The target is large ribosomal subunit protein eL18 from a Candidatus Aenigmatarchaeota archaeon.

Target sequence: MKRTGPTNPLLKELIRDLNRYKTKLWKDVAKRLERPSRRRARVNVAKFQRYCKDGEKIVVPGKVLGYGAIMKKVEVGAFQFSRDAKRKIEEAGGKVLELKEFAEKYKDGKGIRIME

Starting nanobody, numbered sequentially along the chain: EVQLVESGGGLVQTGDSLRLSCAASGSVLSTDERAWFRQAPGKQRELVARVEPDGGLVYADFAKVRFTISRDTAKQTVYLQMSSLRPEDTAVYYCAVLIGDYQYWGQGTQVTVSS

In silico complex, binder last:
Amino acid sequence: MKRTGPTNPLLKELIRDLNRYKTKLWKDVAKRLERPSRRRARVNVAKFQRYCKDGEKIVVPGKVLGYGAIMKKVEVGAFQFSRDAKRKIEEAGGKVLELKEFAEKYKDGKGIRIME
Amino acid sequence: EVQLVESGGGLVQTGDSLRLSCAASGSVLSTDERAWFRQAPGKQRELVARVEPDGGLVYADFAKVRFTISRDTAKQTVYLQMSSLRPEDTAVYYCAVLIGDYQYWGQGTQVTVSS
């Protein structure tokens, strides 16, 4: 059965751009973004606090949400961030980047952890 | 039922030192992560330093050289020793504790550094 891809033009363009980097990481992220919206990642900042180390670079193929607390410094790229998620990550000394900018910064995918 | 009380803030001059204290009461464990944040006028609150559950110390880049966090587990108190203070260190300093997924805050103590 044929799976329908995303209909959002901005998401389609992002997926195409990620595949152009020709790295295993960015192809995997692109594949995960092709999932139906209900199956895309939704990750709360509390998960970064529980499972990440200071200084980690994380890509979320979906949305980062603001439930819970974070004190660890992380740099996160994602398709979307809630207002609370952005604020909490930045308050802890971290950075948020839209996924396009994050992938351009880290084209080789080295040292990047995918989280869902 | 968790209560955090900051003390030790005040008006000081550039170059001075100051020691902030944060006493915790209620259901706070010695392994609960403790931290100092600060908020300068018109700016977003920012982490200064924290004590990890295993006792590890972590500092923001701006704090690494001039500030020292420490903990007295017998008194359930964390400290922030600030040295070589500058006008840009002027802020309300908040202590925090992380219990489970929730962060609890004190009321804050004002630090003002004049030139």

Every structure and binding outcome here comes from prediction rather than measurement.

Q: Is the nanobody's Arg50Lys variant predicted to be better, worse or tied with the start?

A: Far worse. In CDR2, Arg50 forms a salt bridge with the target's Asp54, hydrogen-bonds to its Met71 backbone and lies against its Met71 and Lys72. Lysine keeps the charge, yet no reliable complex emerges, suggesting that arginine's reach and branched hydrogen-bonding tip matter.

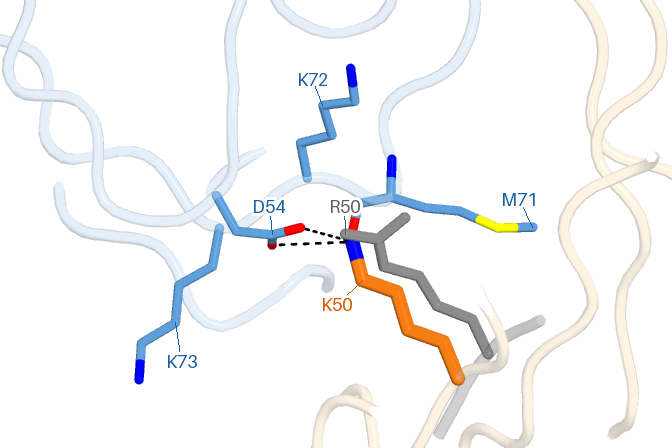
Arg50Lys near target Asp54, Met71 and Lys72, with the old side chain gray, the new one orange and target residues blue. Only one of the repeated predictions is pictured each time, with dashes for its possible hydrogen bonds; only those that persist from model to model count as bonds in the text.

Q: Does Leu98Tyr improve predicted recognition of the target?

A: No, it worsens sharply. Leu98, in CDR3, rests against the target's Gln49 and Met71. With tyrosine the nanobody has no convincing placement, perhaps because the rigid ring is too bulky here.

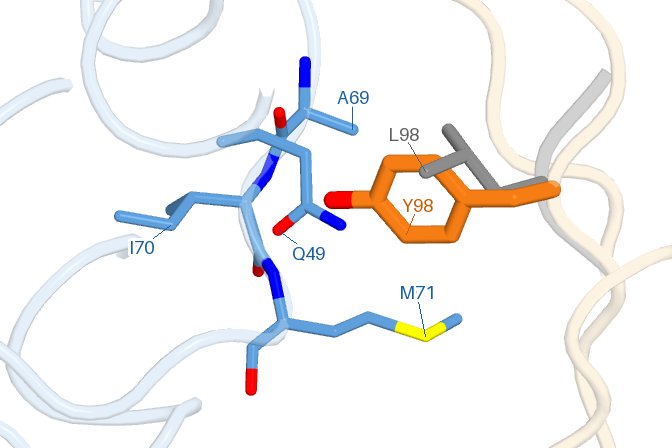
Leu98Tyr beside target Gln49, Ala69 and Met71.

Q: Does Ser30Asp tighten or loosen the modelled complex?

A: It tightens it, and this becomes the best design so far. Neither residue at this CDR1 position touches the target steadily, so direct contacts don't explain the gain. Added negative charge might suit a target rich in lysine and arginine.

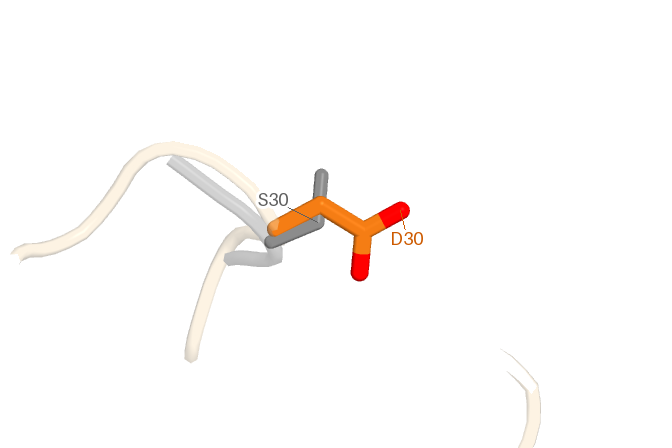
Ser30Asp, with no target residue near enough to draw.

Q: Would Leu98Pro + Gln103Leu disrupt predicted binding?

A: No, it looks about the same, and the pair is not kept. In CDR3, Pro98 still touches the target's Met71 but loses its Gln49, as does the hydrogen bond from the nanobody's Glu33. Leu103 covers the target's Ala69 and Met71 as glutamine did. Both edits may be harmless, or one may offset the other.

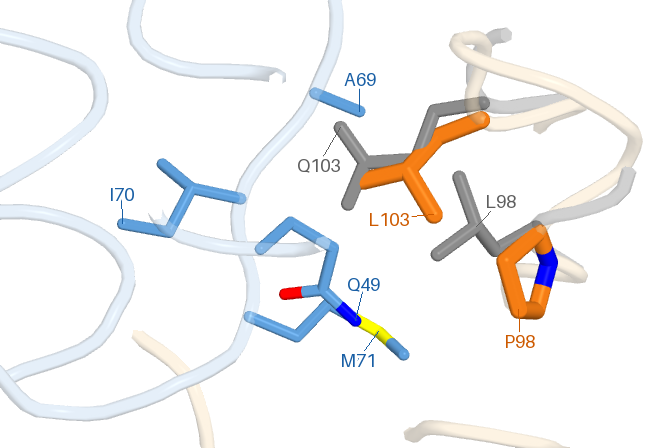
Leu98Pro + Gln103Leu near target Gln49, Ala69 and Met71.

Q: Going by the prediction, should Glu33Leu + Arg50Ala go into affinity maturation?

A: No; the pair seems to undermine binding severely, leaving no dependable pose. Leucine cannot make the hydrogen bond from Glu33, in CDR1, to the target's Gln49, and alanine cannot bridge to its Asp54. Losing arginine could be enough, though the edits are not separated.

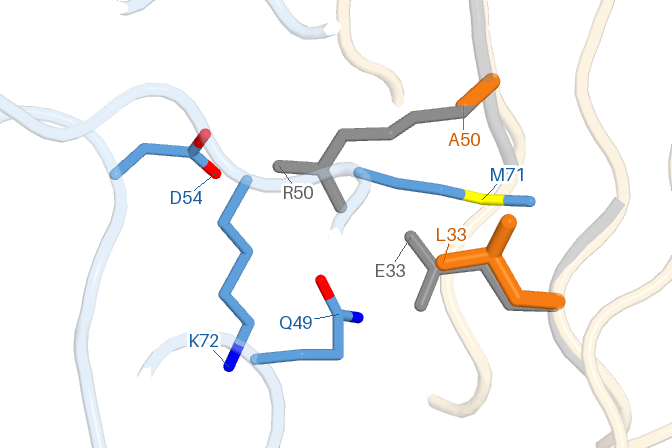
Glu33Leu + Arg50Ala, overlaid on the earlier pose, with target Gln49, Asp54 and Met71.

Q: How would you characterise the predicted outcome of Leu98Tyr + Tyr102Ser?

A: Greatly impaired binding. Tyr102, in CDR3, only grazes the target's Ala69, while Leu98 sits against its Gln49 and Met71. As with Leu98Tyr alone, the complex is uncertain, so trimming the nearby ring brings no rescue.

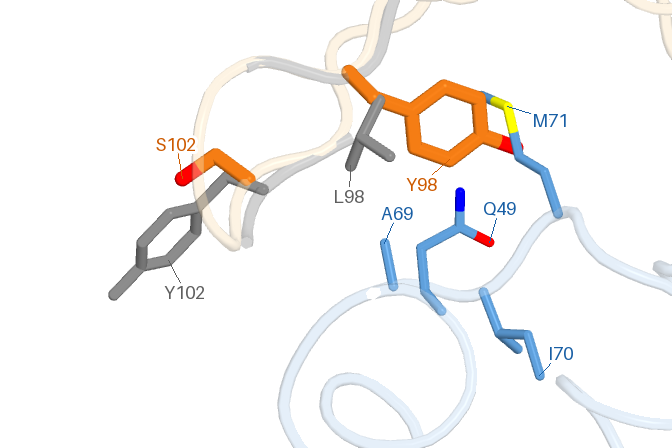
Leu98Tyr + Tyr102Ser, overlaid on the earlier pose, with target Gln49, Ala69 and Met71.

Q: Is Arg50Tyr + Val58Ile + Ala96Pro + Gln103Lys predicted to be better, worse or tied with the best design so far?

A: Far worse, with no credible docking. Val58 in CDR2 and Ala96 in CDR3 only brush the target's Asp54 and Met71, respectively. Tyrosine removes the salt bridge at position 50, proline may strain the backbone, and lysine brings charge to the target's nonpolar Ala69 and Met71. Any of these could contribute.

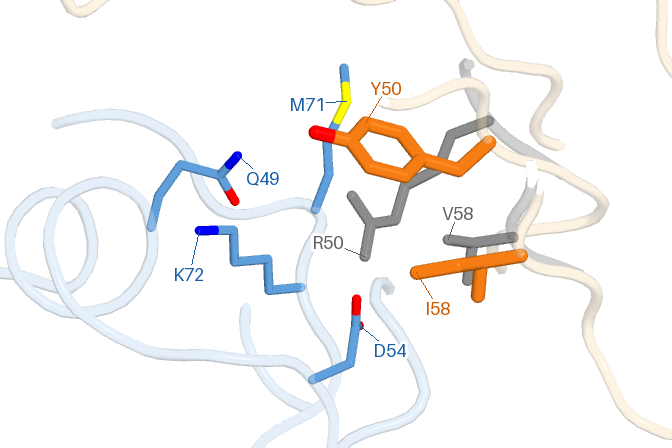
Arg50Tyr and Val58Ile, overlaid on the earlier pose, with target Asp54, Met71 and Lys72.

Q: Does Arg50His + Leu98Arg improve recognition in the model?

A: No, it falls steeply, and no trustworthy pose remains. Histidine is short and mostly neutral, a poor substitute opposite the target's Asp54, while arginine puts a long charged chain where leucine met its Met71. Either could be responsible.

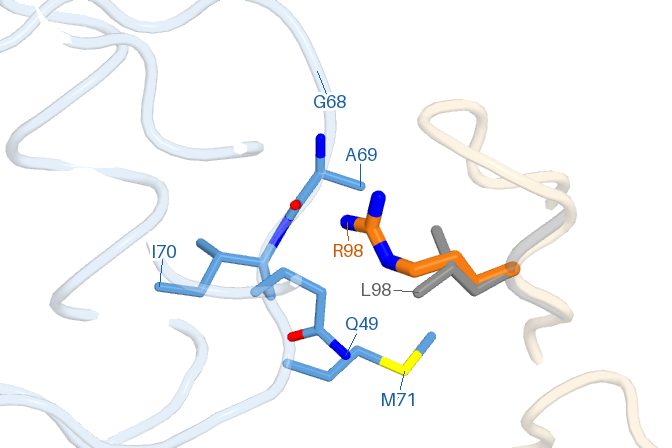
Leu98Arg, overlaid on the earlier pose, with target Gln49, Ala69 and Met71.

Q: Does Arg50Asp + Val58Tyr + Leu98Val + Asp101Ser tighten or loosen the modelled complex?

A: It loosens it drastically, leaving the placement unresolved. The nanobody's Asp101, in CDR3, touches the target's Ala46, bonds backbone to backbone with its Ala69 and pairs with the target's own Arg50. The edits remove that charge pair, set an acid opposite the target's Asp54, enlarge a marginal contact at 58 and shorten Leu98. The blame cannot be divided.

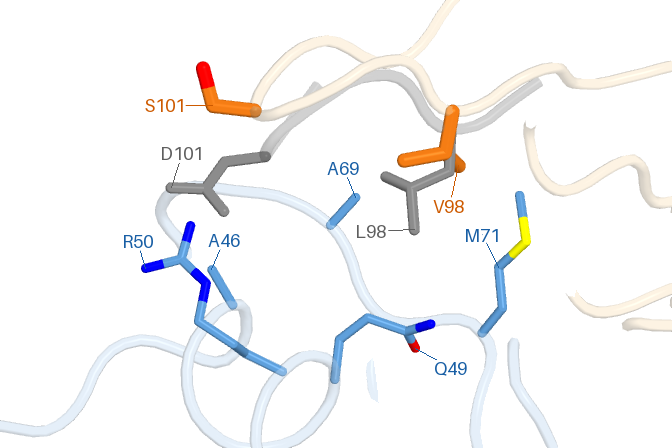
Leu98Val and Asp101Ser, overlaid on the earlier pose, with target Ala46, Arg50 and Met71.

Q: Would Thr31Ser disrupt predicted binding?

A: No, it looks essentially undisturbed, and the edit is not kept. Neither side chain at this CDR1 position has a lasting target contact. The nanobody's Asp101 slips off the target's Ala46 at no evident cost.

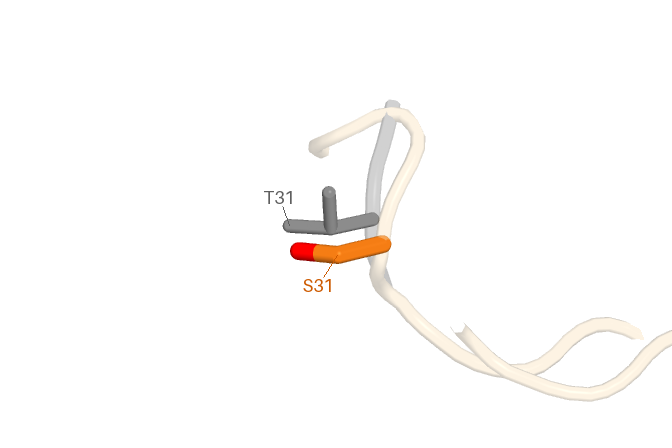
Thr31Ser, with no target residue in drawing range.

Q: On the computed evidence, should Glu33Leu + Leu98Trp go into affinity maturation?

A: No; binding seems badly undermined, with no reliable complex. Both original residues contact the target's Gln49 and Met71. Tryptophan may crowd that spot, as tyrosine seems to, but the effect of Glu33Leu is not isolated.

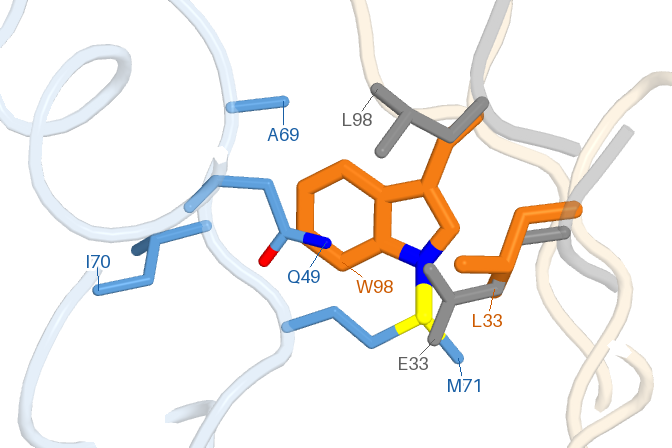
Glu33Leu + Leu98Trp near target Gln49, Ala69 and Met71.

Q: How would you characterise the predicted outcome of Gly56Gln + Gln103Met?

A: Improved binding, and both edits join Ser30Asp in the best design so far. Position 56, in CDR2, has no steady target contact before or after. Met103 keeps glutamine's contacts with the target's Ala69 and Met71, and its greasier chain may suit them, though neither edit can take sole credit. The nanobody's Asp101 loses touch with the target's Ala46.

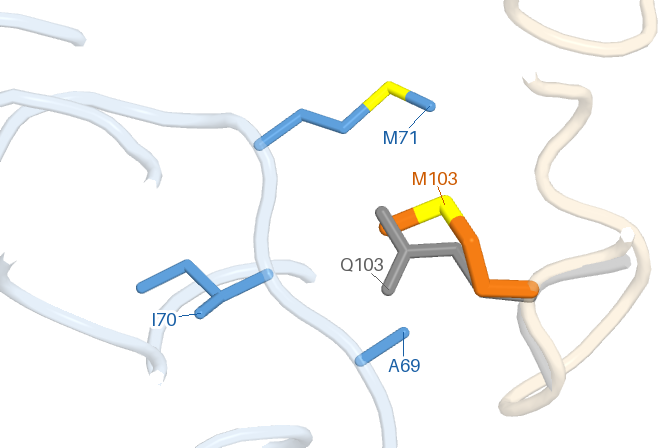
Gln103Met beside target Ala69, Ile70 and Met71.

Q: Is Leu98Thr + Asp101Val predicted to be better, worse or tied with the best design so far?

A: Far worse, although the nanobody still docks. Thr98 keeps the target's Met71 but trades its Gln49 for Ala69. Val101 retains contact with the target's Tyr67 and the backbone bond to Ala69, but loses the salt bridge to its Arg50. The more polar residue at 98, the lost charge or both may be at fault.

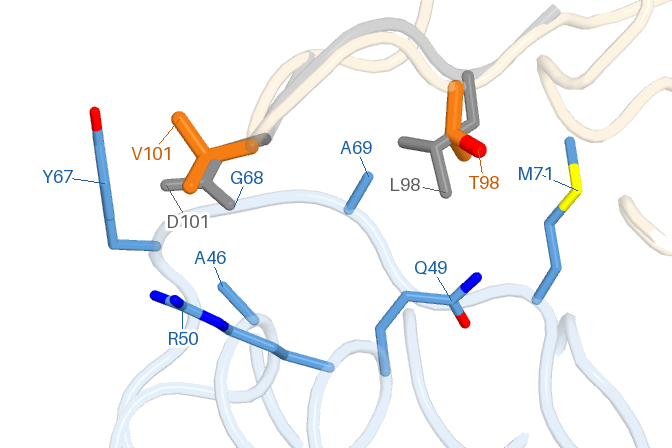
Leu98Thr + Asp101Val near target Gln49, Arg50, Tyr67, Ala69 and Met71.

Q: Does Val97Phe + Leu98Trp improve predicted recognition?

A: No, it worsens greatly, and the model finds no convincing pose. Val97, in CDR3, only skims the target's Met71, which Leu98 lies against. Two adjacent large rings plausibly overfill the space or distort the loop.

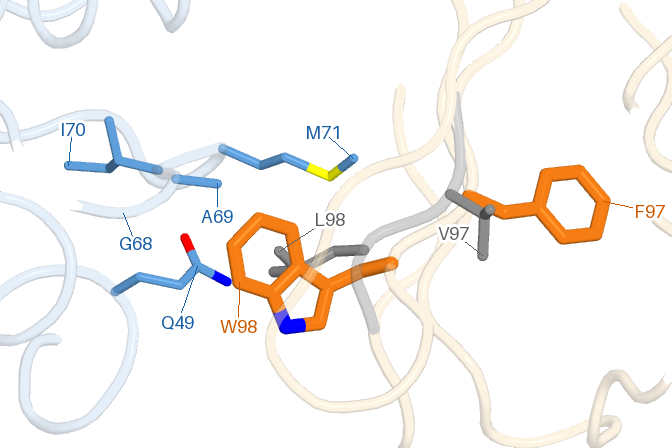
Val97Phe + Leu98Trp, overlaid on the earlier pose, with target Gln49, Ala69 and Met71.

Q: Does Leu29Ser + Glu52Thr + Pro53Ala + Met103Leu tighten or loosen the modelled complex?

A: It tightens it, and all four edits enter the best design so far. Glu52, in CDR2, sat near the target's Asp54, so neutral threonine may relieve repulsion. Positions 29 in CDR1 and 53 in CDR2 make no steady contact either way, and Leu103 still covers the target's Ala69 and Met71.

Elsewhere, the nanobody's Asp101 regains the target's Ala46 and its Tyr102 settles against the target's Tyr67, while its Glu33 loses the hydrogen bond to the target's Gln49. The gain belongs to the group.

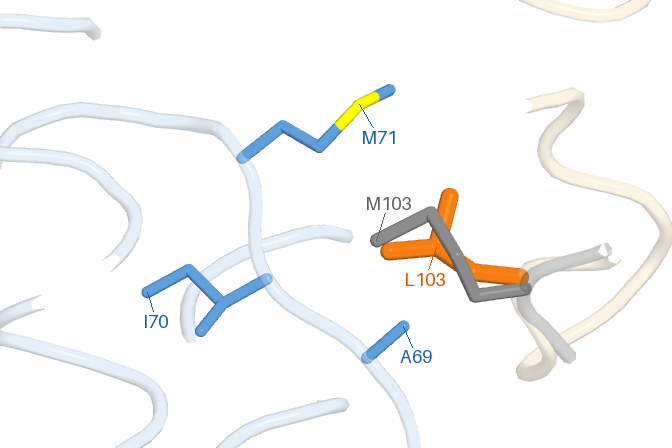
Met103Leu beside target Ala69, Ile70 and Met71.

Q: Would Arg50Asp disrupt predicted binding?

A: Yes, severely. The complex still forms in the model, but aspartate only touches the target's Met71. The bond to that residue's backbone, the contact with its neighbor Lys72 and the salt bridge to the target's Asp54 all vanish. A short acid probably cannot serve where a long base did.

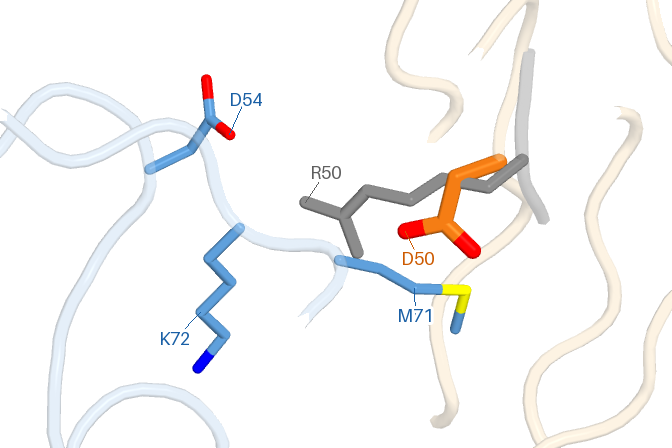
Arg50Asp near target Asp54, Met71 and Lys72.

Q: Judging by the model, should Asp101Phe go into affinity maturation?

A: It is optional; binding seems about the same, and the edit is not kept. Phenylalanine gives up the salt bridge to the target's Arg50, keeps its Ala46 and the backbone bond to its Ala69, and adds contact with its Tyr67. The new packing may make up for the lost charge pair.

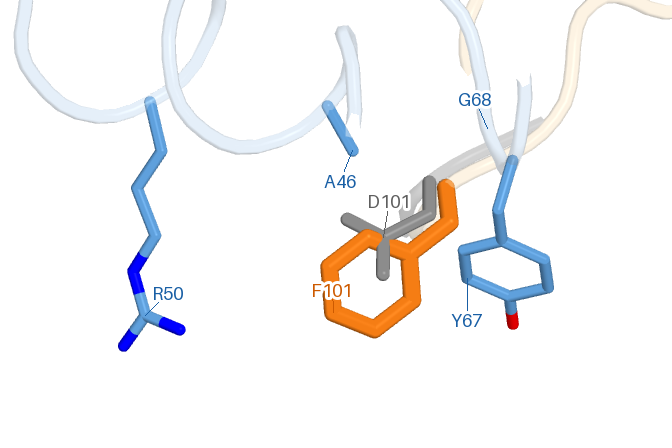
Asp101Phe near target Ala46, Arg50 and Tyr67.

The best design overall carries Leu29Ser + Ser30Asp + Glu52Thr + Pro53Ala + Gly56Gln + Gln103Leu. It is predicted to bind far better than the start, with a confidently modelled interface.

Final sequence: EVQLVESGGGLVQTGDSLRLSCAASGSVSDTDERAWFRQAPGKQRELVARVTADGQLVYADFAKVRFTISRDTAKQTVYLQMSSLRPEDTAVYYCAVLIGDYLYWGQGTQVTVSS

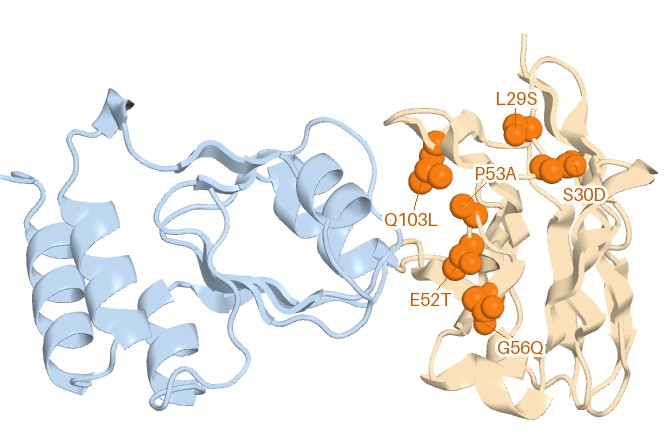
The whole final complex, with the target pale blue, the nanobody pale orange and side chains changed from the start as orange spheres.

The predictions favor a binder that surrounds the target's Met71, here with the nanobody's Glu33, Ala35, Phe37, Arg50, Leu98 and Leu103. Position 50 wants arginine, which reaches both the target's Asp54 and its Met71 backbone; even lysine fares far worse. Position 98 favors leucine, with proline tolerated alongside Gln103Leu. Methionine and leucine at 103 both appear in improved designs, though always with other edits.

Position 101 accepts aspartate or phenylalanine, both keeping the backbone bond to the target's Ala69. The framework adds contacts that no edit tests: Leu47 bonds to the backbone of the target's Glu91, and Asp61 pairs with its Lys73.

Away from direct contact, the predictions favor aspartate at 30. They argue against replacing the nanobody's Arg50, against large aromatic rings at 98 and, more tentatively, against an acid at 52 near the target's Asp54.